Designing an antibody Fv against a SmpA/OmlA domain lipoprotein

The target is a SmpA/OmlA domain-containing lipoprotein from Alteromonadales.

Target sequence: MKKGIFAIALSLTTLFGCATSTYSVGTDFPIEKASEIQKGKTTASELSQIFGEPYSKSVISQNEEKWLYFYSAGTAKAQSYIVTMDVKTTGNQKTLDILLKNGVVANYTITQNNNPSSMQVN

Starting Fv: VH: QVQLVESGGGLVQPGGSLRLSCAASGFTLSKVEISWVRQAPGKGLEWVSAIRRLLGSPYYADSVKGRFTISRDNSKNTLYLQMNSLRAEDTAVYYCARLAGADDGDGELHVWGQGTLVTVSS VL: QSALTQPASVSGSPGQSITISCTGTSSNIGAGDFVSWYQQHPGKAPKLMIYGVSNRASGVSNRFSGSKSGNTASLTISGLQAGDEADYYCSSDDLATVKDVFGTGTKVEIK

Co-folded model of the target and the binder:
């Protein structure tokens, strides 16, 4: 009997899919408080109490250190279509880079990025 | 208009106490560091105390440490200096001031009050 | 806490240039660009003239200029005028004590 055609038509309607994953690197920190840092005044102890332990410390010289606070997090969403797959990522990255002289902030730099991207796989 | 107004000065005996007030208008006191600076009659300027922005931690000149206490009331936008165990050498005009720093931008944010006289005399 | 060292007085004639020195240490003037200069007329509060070593405060004449070399900062007043007769103080942060420090003050006299 001639019943196979009906089953083929239903299978084409179910090829859509979606997946999400998350990532993070570093430890989150309150970057909004960086505007309260005072060059020539704020100490390493104050930085640690507010921002926690830095992501890295580098000794520059006998009395100079660089501290880096870093956090990056995002999501990746993949959506499949019949002949292609779109991958979209969203990300947020924040960086607070600090130069310490004799345990006191001499200078600092704030960087904050939002780097969405998309990709199509054939 | 950015303004600082001191009050609470007067004549006091050695060993006595006074509380100075510094009322701020035109800006939020908690977002900046305001210092107490004093000037003895016919003498130069001497930094006395401030509250740090980052942790709100008070700090003091060695000459007043243990006798003076700086505090801030954010609801009144007012800085205080509690002066205990006063000595003749504490006789001075007391100013509150936003002192200029490397990252203050232009000098329009710099402000001094008119001062309040404290006389410590028996 | 040590004051920054300034000459007690400097004098000049109208129209001349004068320079006020301010000597500190490698922990204050020598550590960074923290130097400020204040002008004070008798009976008045100090007024900011220069900040960050060489930046003029808003409304300050370009006759005032600041610089530093090593542990010594300088304030130069060119085209000296009667209104420049006042006391002048330098100041800096000090990274060793984590406190502000003022200079001893310089009286500028017009002759």
């Amino acid at each position: 009997m001639k019943k196979g055609i009906f089953a083929i038509a239903l299978s084409l309607t179910t090829l859509f899919g979606c997946a999400t994953s998350t990532y993070s690197v570093g430890t989150d920190f309150p970057i909004e408080k960086a505007s309260e840092i005072q060059k020539g005044k704020t100490t390493a102890s104050e930085l640690s109490q507010i921002f926690g332990e830095p992501y890295s410390k580098s000794v520059i010289s006998q009395n100079e250190e660089k501290w880096l606070y870093f956090y990056s997090a995002g999501t990746a969403k993949a959506q499949s279509y019949i002949v292609t797959m779109d991958v979209k990522t969203t990300g947020n990255q924040k960086t607070l880079d600090i130069l310490l002289k004799n345990g006191v902030v001499a200078n600092y730099t704030i960087t904050q990025n939002n780097n969405p991207s998309s990709m199509q796989v054939n | 208009q950015v303004q600082l107004v001191e009050s609470g000065g007067g004549l006091v005996q050695p060993g006595g106490s006074l509380r100075l007030s510094c009322a701020a208008s035109g800006f939020t006191l908690s977002k900046v560091e305001i210092s107490w600076v004093r000037q003895a009659p016919g003498k130069g300027l001497e930094w006395v105390s401030a509250i740090r922005r980052l942790l709100g931690s008070p700090y003091y000149a060695d000459s007043v440490k243990g006798r003076f206490t700086i505090s801030r009331d954010n609801s009144k936008n007012t800085l205080y200096l509690q002066m205990n165990s006063l000595r003749a050498e504490d006789t001075a005009v007391y100013y509150c001031a936003r002192l200029a720093g490397a990252d203050d931008g232009d000098g329009e944010l710099h402000v001094w009050g008119q001062g309040t006289l404290v006389t410590v005399s028996s | 806490q040590s004051a920054l060292t300034q000459p007690a007085s400097v004098s000049g004639s109208p129209g001349q240039s004068i320079t006020i020195s301010c000597t500190g240490t490698s922990s204050n003037i020598g550590a960074g660009d923290f130097v400020s200069w204040y002008q004070q007329h008798p009976g008045k509060a100090p007024k900011l003239m220069i900040y960050g070593v060489s930046n003029r405060a808003s409304g300050v004449s370009n006759r005032f200029s600041g610089s530093k070399s090593g542990n010594t900062a300088s304030l130069t007043i060119s085209g000296l005028q009667a209104g420049d007769e006042a006391d002048y103080y330098c100041s800096s942060d000090d990274l060793a004590t984590v406190k502000d420090v003022f200079g001893t003050g310089t009286k500028v006299e017009i002759k």

The site runs from S35 to I50, where two helical stretches flank the loop I37 to T43, and takes in neighbouring residues between K101 and Y108, mostly in strands. Binder residues carry H: for the heavy chain or L: for the light, and target residues have no prefix. Numbering is sequential along each chain and follows no antibody scheme.

Every structure here, and every gain, loss or tie, is computed rather than measured. Each round tests one mutation on the current lead, which begins as the starting Fv.

Were the binder to carry H:L54->T, in CDR-H2, how would it fare against the target? Likely better than the starting design. The leucine lies against E36, E46 and I50, offering a hydrocarbon side chain to a partly acidic patch. Threonine hydrogen-bonds to T42 and the backbone of E36, its own backbone bonds to E36 and Q38, and it packs against T42 and E46. Next door, H:R53 gains a bond to the backbone of S35. A small polar residue seems to let the two loops pair more closely, and the mutation is carried forward.

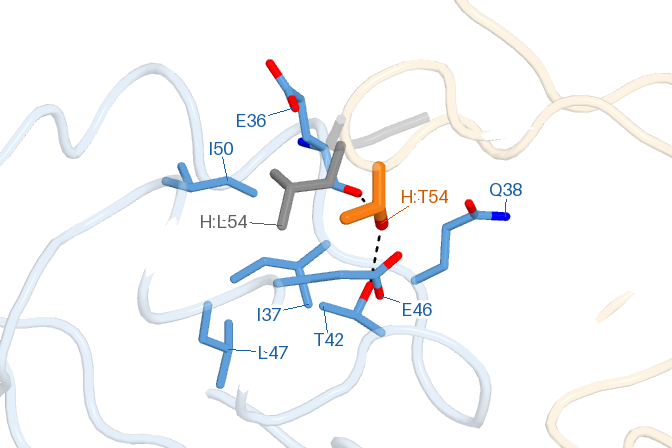
H:L54->T among E36, Q38, T42, E46 and I50, with the old side chain gray, the new one orange and target residues blue. Here and below, any dashes link polar atoms that lie close in one sampled model; only those that persist from model to model count as bonds in the text.

Is the H:A102->D variant, in CDR-H3, predicted to bind more weakly than the current lead, or more strongly? Probably neither; the two are computed to be roughly equal. The alanine has no lasting contact with the target. Aspartate reaches K39 but forms no salt bridge, so the opposite charges apparently add little. The lead keeps its alanine.

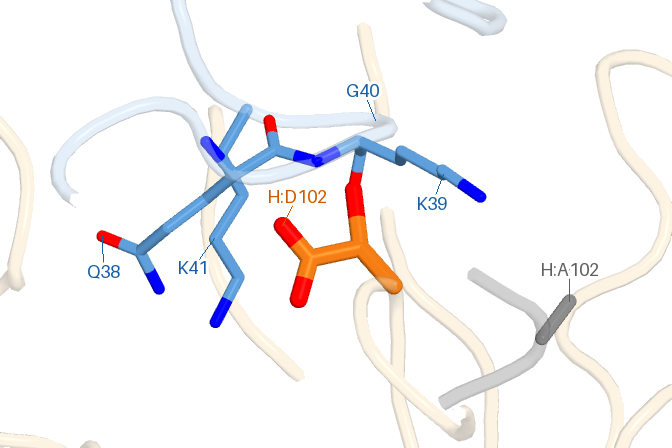
H:A102->D near Q38, K39, G40 and K41, with the old binder superimposed on the new pose.

If we swap in L:D100->R, in CDR-L3, does the binder hold the target any differently? Yes, it is predicted to hold on better. This trades a salt bridge with K41 for a positive charge beside that lysine, so the local contacts do not explain the gain. The heavy chain also shifts: H:R52 and H:T54 gain hydrogen bonds to Q38 and H:A102 meets K39, while three bonds involving backbone atoms disappear. The benefit may lie in this rearrangement. The arginine joins the lead.

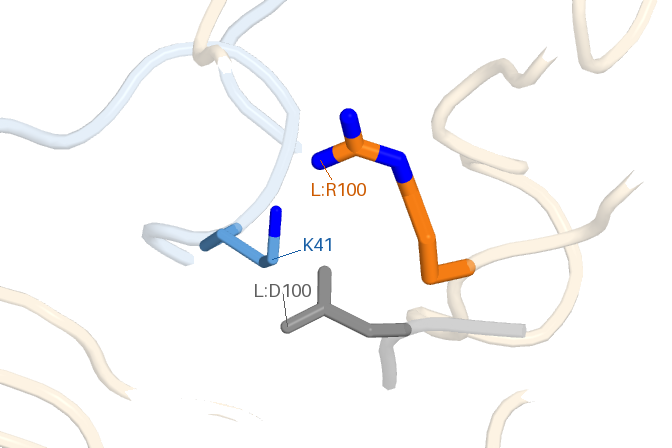
L:D100->R beside K41.

How would the binder fare with L:D93->N, also in CDR-L3? Likely far worse than the current lead. The aspartate forms a salt bridge with K41, and with asparagine the binder finds no reliable placement on the target. The two side chains are nearly the same shape, which points to the charge as what matters. The binder's other acids apparently cannot stand in for it, and L:D93 stays.

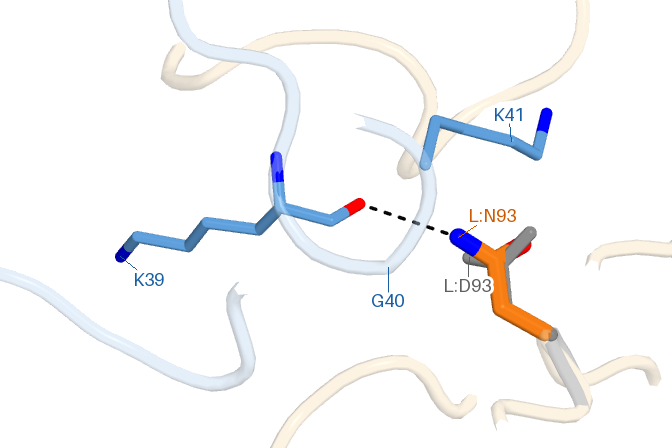
L:D93->N by K39, G40 and K41.

Would H:R52->Y, in CDR-H2, weaken predicted binding or strengthen it? The modelled binding strengthens, and by a wide margin. The arginine hydrogen-bonds to Q38 and T42, forms a salt bridge with E46 and lies against K41. Tyrosine keeps only the K41 contact, but H:R53 and H:T54 recover backbone bonds to Q38, and H:T54 regains its bond to T42. A ring may support the lysine's hydrocarbon stem while leaving those polar partners to its neighbours. This variant becomes the lead.

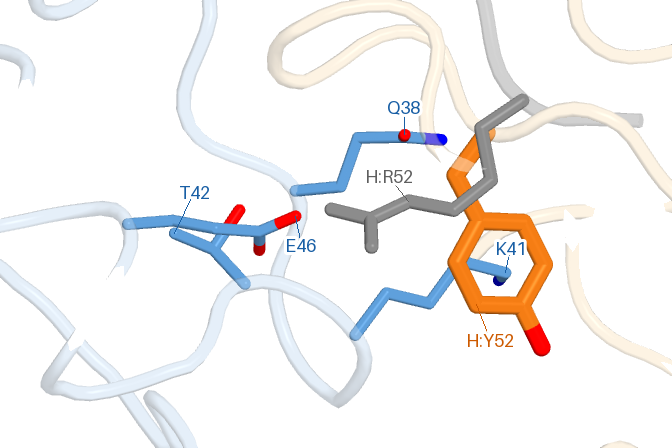
H:R52->Y with Q38, K41, T42 and E46.

Does putting L:L95->Y into CDR-L3 change the binder's hold? Yes, it is expected to loosen greatly. Leucine sits against G40, V104 and A106, a small nonpolar patch. Tyrosine keeps these contacts and adds K101, but L:D93 no longer packs against G40 and K41, and L:A96 leaves N102. The larger ring probably props the loop away from the target, so leucine is retained.

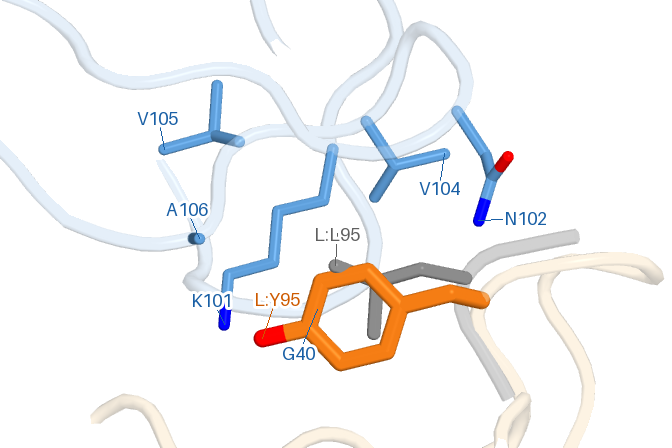
L:L95->Y amid G40, K101, N102, V104 and A106.

Were the binder to carry L:D93->N now that H:Y52 is in place, how would it compare? Likely far worse than the current lead. Aspartate packs against G40 and K41 and pairs with the lysine's charge, whereas asparagine only grazes K39, G40 and K41. The bond from H:R53 to S35 goes too. The same result in two backgrounds supports a need for negative charge here, and the lead is unchanged.

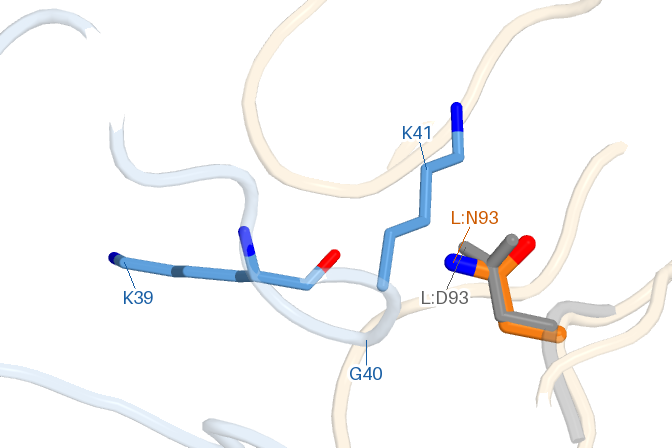
L:D93->N alongside K39, G40 and K41.

Would the H:Y52->M variant be expected to bind more weakly or more strongly? Much more weakly, by prediction. Methionine touches K41 just as tyrosine does, H:Y59 gains a bond to E46, and L:A96 loses N102, none of which clearly explains so large a drop. Since arginine and methionine are both flexible and both trail tyrosine, a flat, rigid ring may be what this position needs. Tyrosine stays.

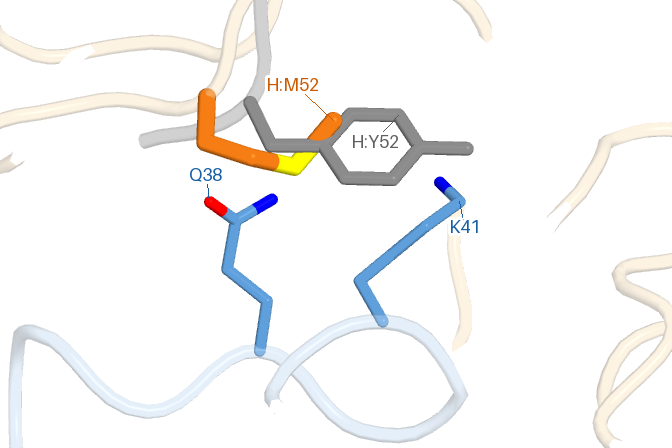
H:Y52->M next to Q38 and K41.

If we swap H:A102->D into the current lead, does its grip change? Yes, it is predicted to lose hold. Alanine now rests against K39, and aspartate keeps that contact while adding a hydrogen bond to the K39 backbone. The contacts give no reason for the loss, though crowding a second acid beside H:D103 could carry a cost. Aspartate has helped in neither background and is left out.

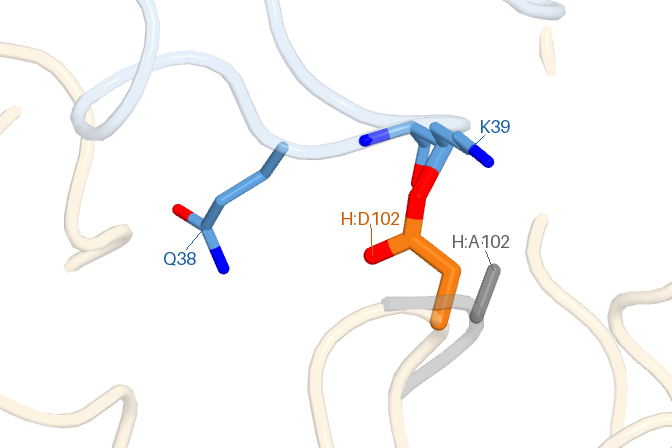
H:A102->D close to Q38 and K39.

How would a binder with H:R53->I, in CDR-H2, do against the target? Likely far worse than the current lead. Arginine hydrogen-bonds to the backbone of S35, lies along Q38 and bonds to Q38 through its own backbone. The isoleucine variant yields no dependable model of the complex. A short, branched, nonpolar side chain cannot make the bond to S35 and may also disturb the loop, so arginine remains.

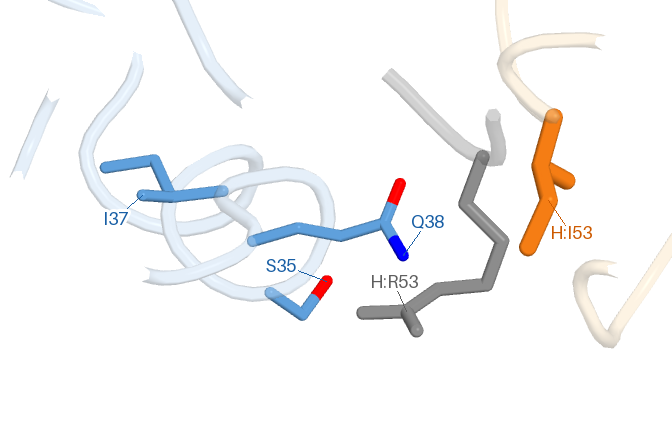
H:R53->I near S35, I37 and Q38, with the variant superimposed on the earlier design's pose.

Would L:A31->P, in CDR-L1, make the modelled binding weaker or stronger? Far weaker, most likely. The alanine's backbone hydrogen-bonds to K101, and with proline no convincing pose emerges. Proline restricts the backbone and lacks an amide hydrogen, so it plausibly reshapes the loop that presents this bond. Alanine is kept.

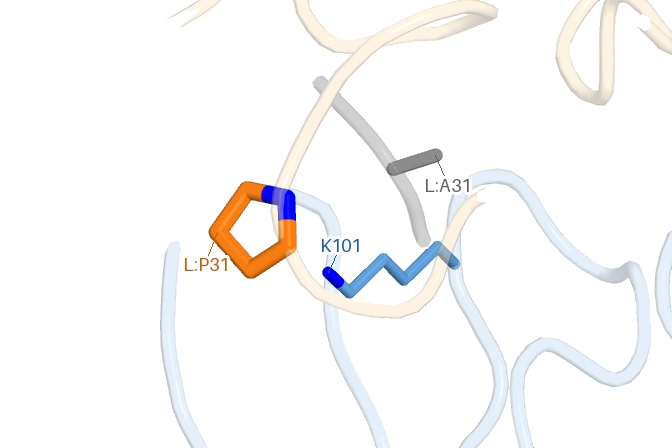
L:A31->P facing K101, with the variant overlaid on the earlier design's pose.

With H:Y59->D in CDR-H2, does the binder hold on any differently? Yes, its computed hold falls sharply. Tyrosine only brushes T43 and E46, and aspartate makes no lasting contact. Across the chain boundary, L:D93 stops packing against G40 and K41, and L:A96 loses N102. The ring may brace the neighbouring light-chain loop, or an acid may be unwelcome near E46. The lead keeps tyrosine.

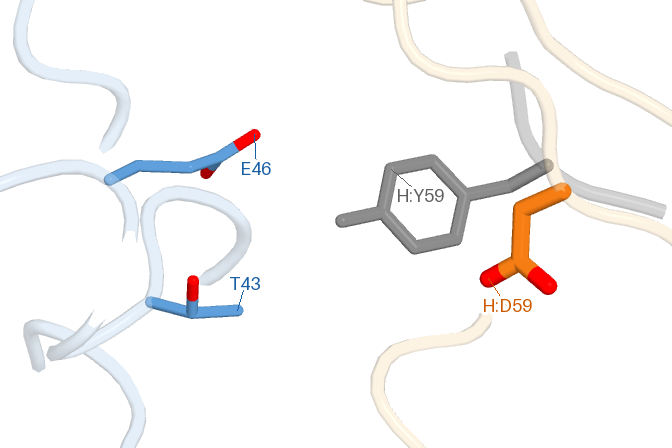
H:Y59->D in the vicinity of T43 and E46.

Were the binder to carry H:T54->L, restoring the starting residue, how would it fare? Likely worse than the current lead. Leucine returns to E36, E46 and I50, giving up threonine's hydrogen bonds to E36, Q38 and T42, and H:R53 loses its bond to S35. This mirrors the first round and suggests that the polar network still matters in the changed background. Threonine stays.

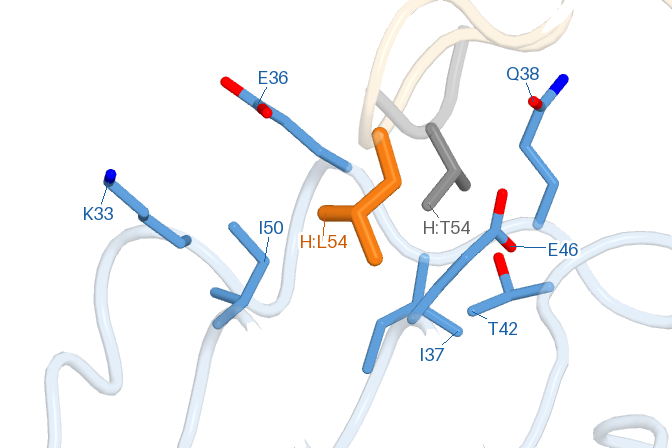
H:T54->L among E36, Q38, T42, E46 and I50.

Is the H:D103->F variant, in CDR-H3, predicted to bind more weakly or more strongly? Its computed binding is far weaker. Aspartate lies against K39 and hydrogen-bonds to its backbone. Phenylalanine has no polar group for that bond and makes no persistent contact, which probably costs this loop an anchor. L:A96 also loses N102, but that happens with many unrelated mutations and says little about the cause. The mutation is not adopted.

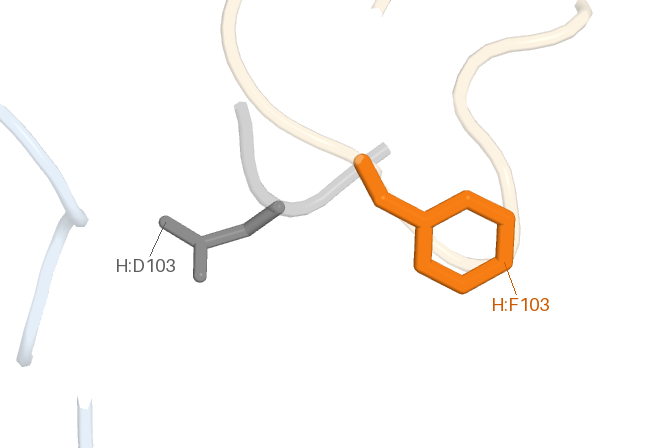
H:D103->F, with the old binder superimposed on the new pose and no target residue near enough to draw.

The best design overall carries H:R52->Y/H:L54->T/L:D100->R. It is predicted to bind far better than the starting Fv, and its interface is modelled with moderate confidence.

Final Fv: VH: QVQLVESGGGLVQPGGSLRLSCAASGFTLSKVEISWVRQAPGKGLEWVSAIYRTLGSPYYADSVKGRFTISRDNSKNTLYLQMNSLRAEDTAVYYCARLAGADDGDGELHVWGQGTLVTVSS VL: QSALTQPASVSGSPGQSITISCTGTSSNIGAGDFVSWYQQHPGKAPKLMIYGVSNRASGVSNRFSGSKSGNTASLTISGLQAGDEADYYCSSDDLATVKRVFGTGTKVEIK

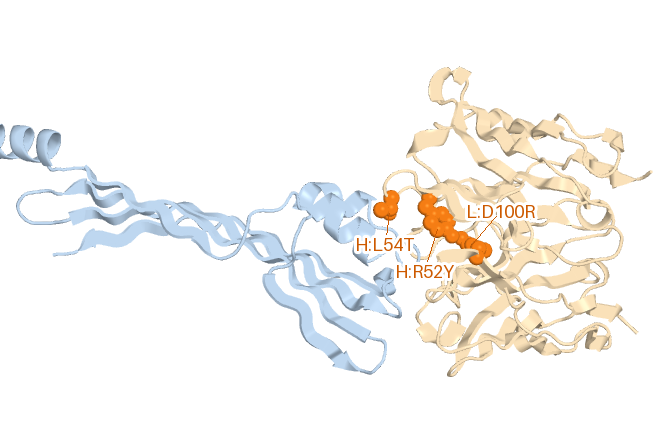
The whole final complex, with the target pale blue, the binder pale orange and side chains that differ from the start as orange spheres.

The predictions favor a binder that surrounds K41, with an aromatic ring at H:52 and a negative charge at L:93. H:E33 supplies another salt bridge, though it is untested by mutation. At L:100 they prefer arginine to aspartate, for reasons that remain unclear.

Along S35 to T42, they favor hydrogen bonds, many to the target's backbone, from a long donor at H:53, a small hydroxyl-bearing residue at H:54 and aspartate at H:103. They also favor a medium aliphatic side chain at L:95 against G40, V104 and A106, alanine at L:31 by K101, and tyrosine at H:59.

The predictions argue against nonpolar replacements at H:53, H:54 and H:103, flexible chains at H:52, neutralizing L:93, extra bulk at L:95, proline at L:31, and aspartate at H:59 or H:102. An added contact or an opposite charge is not by itself enough to improve predicted binding.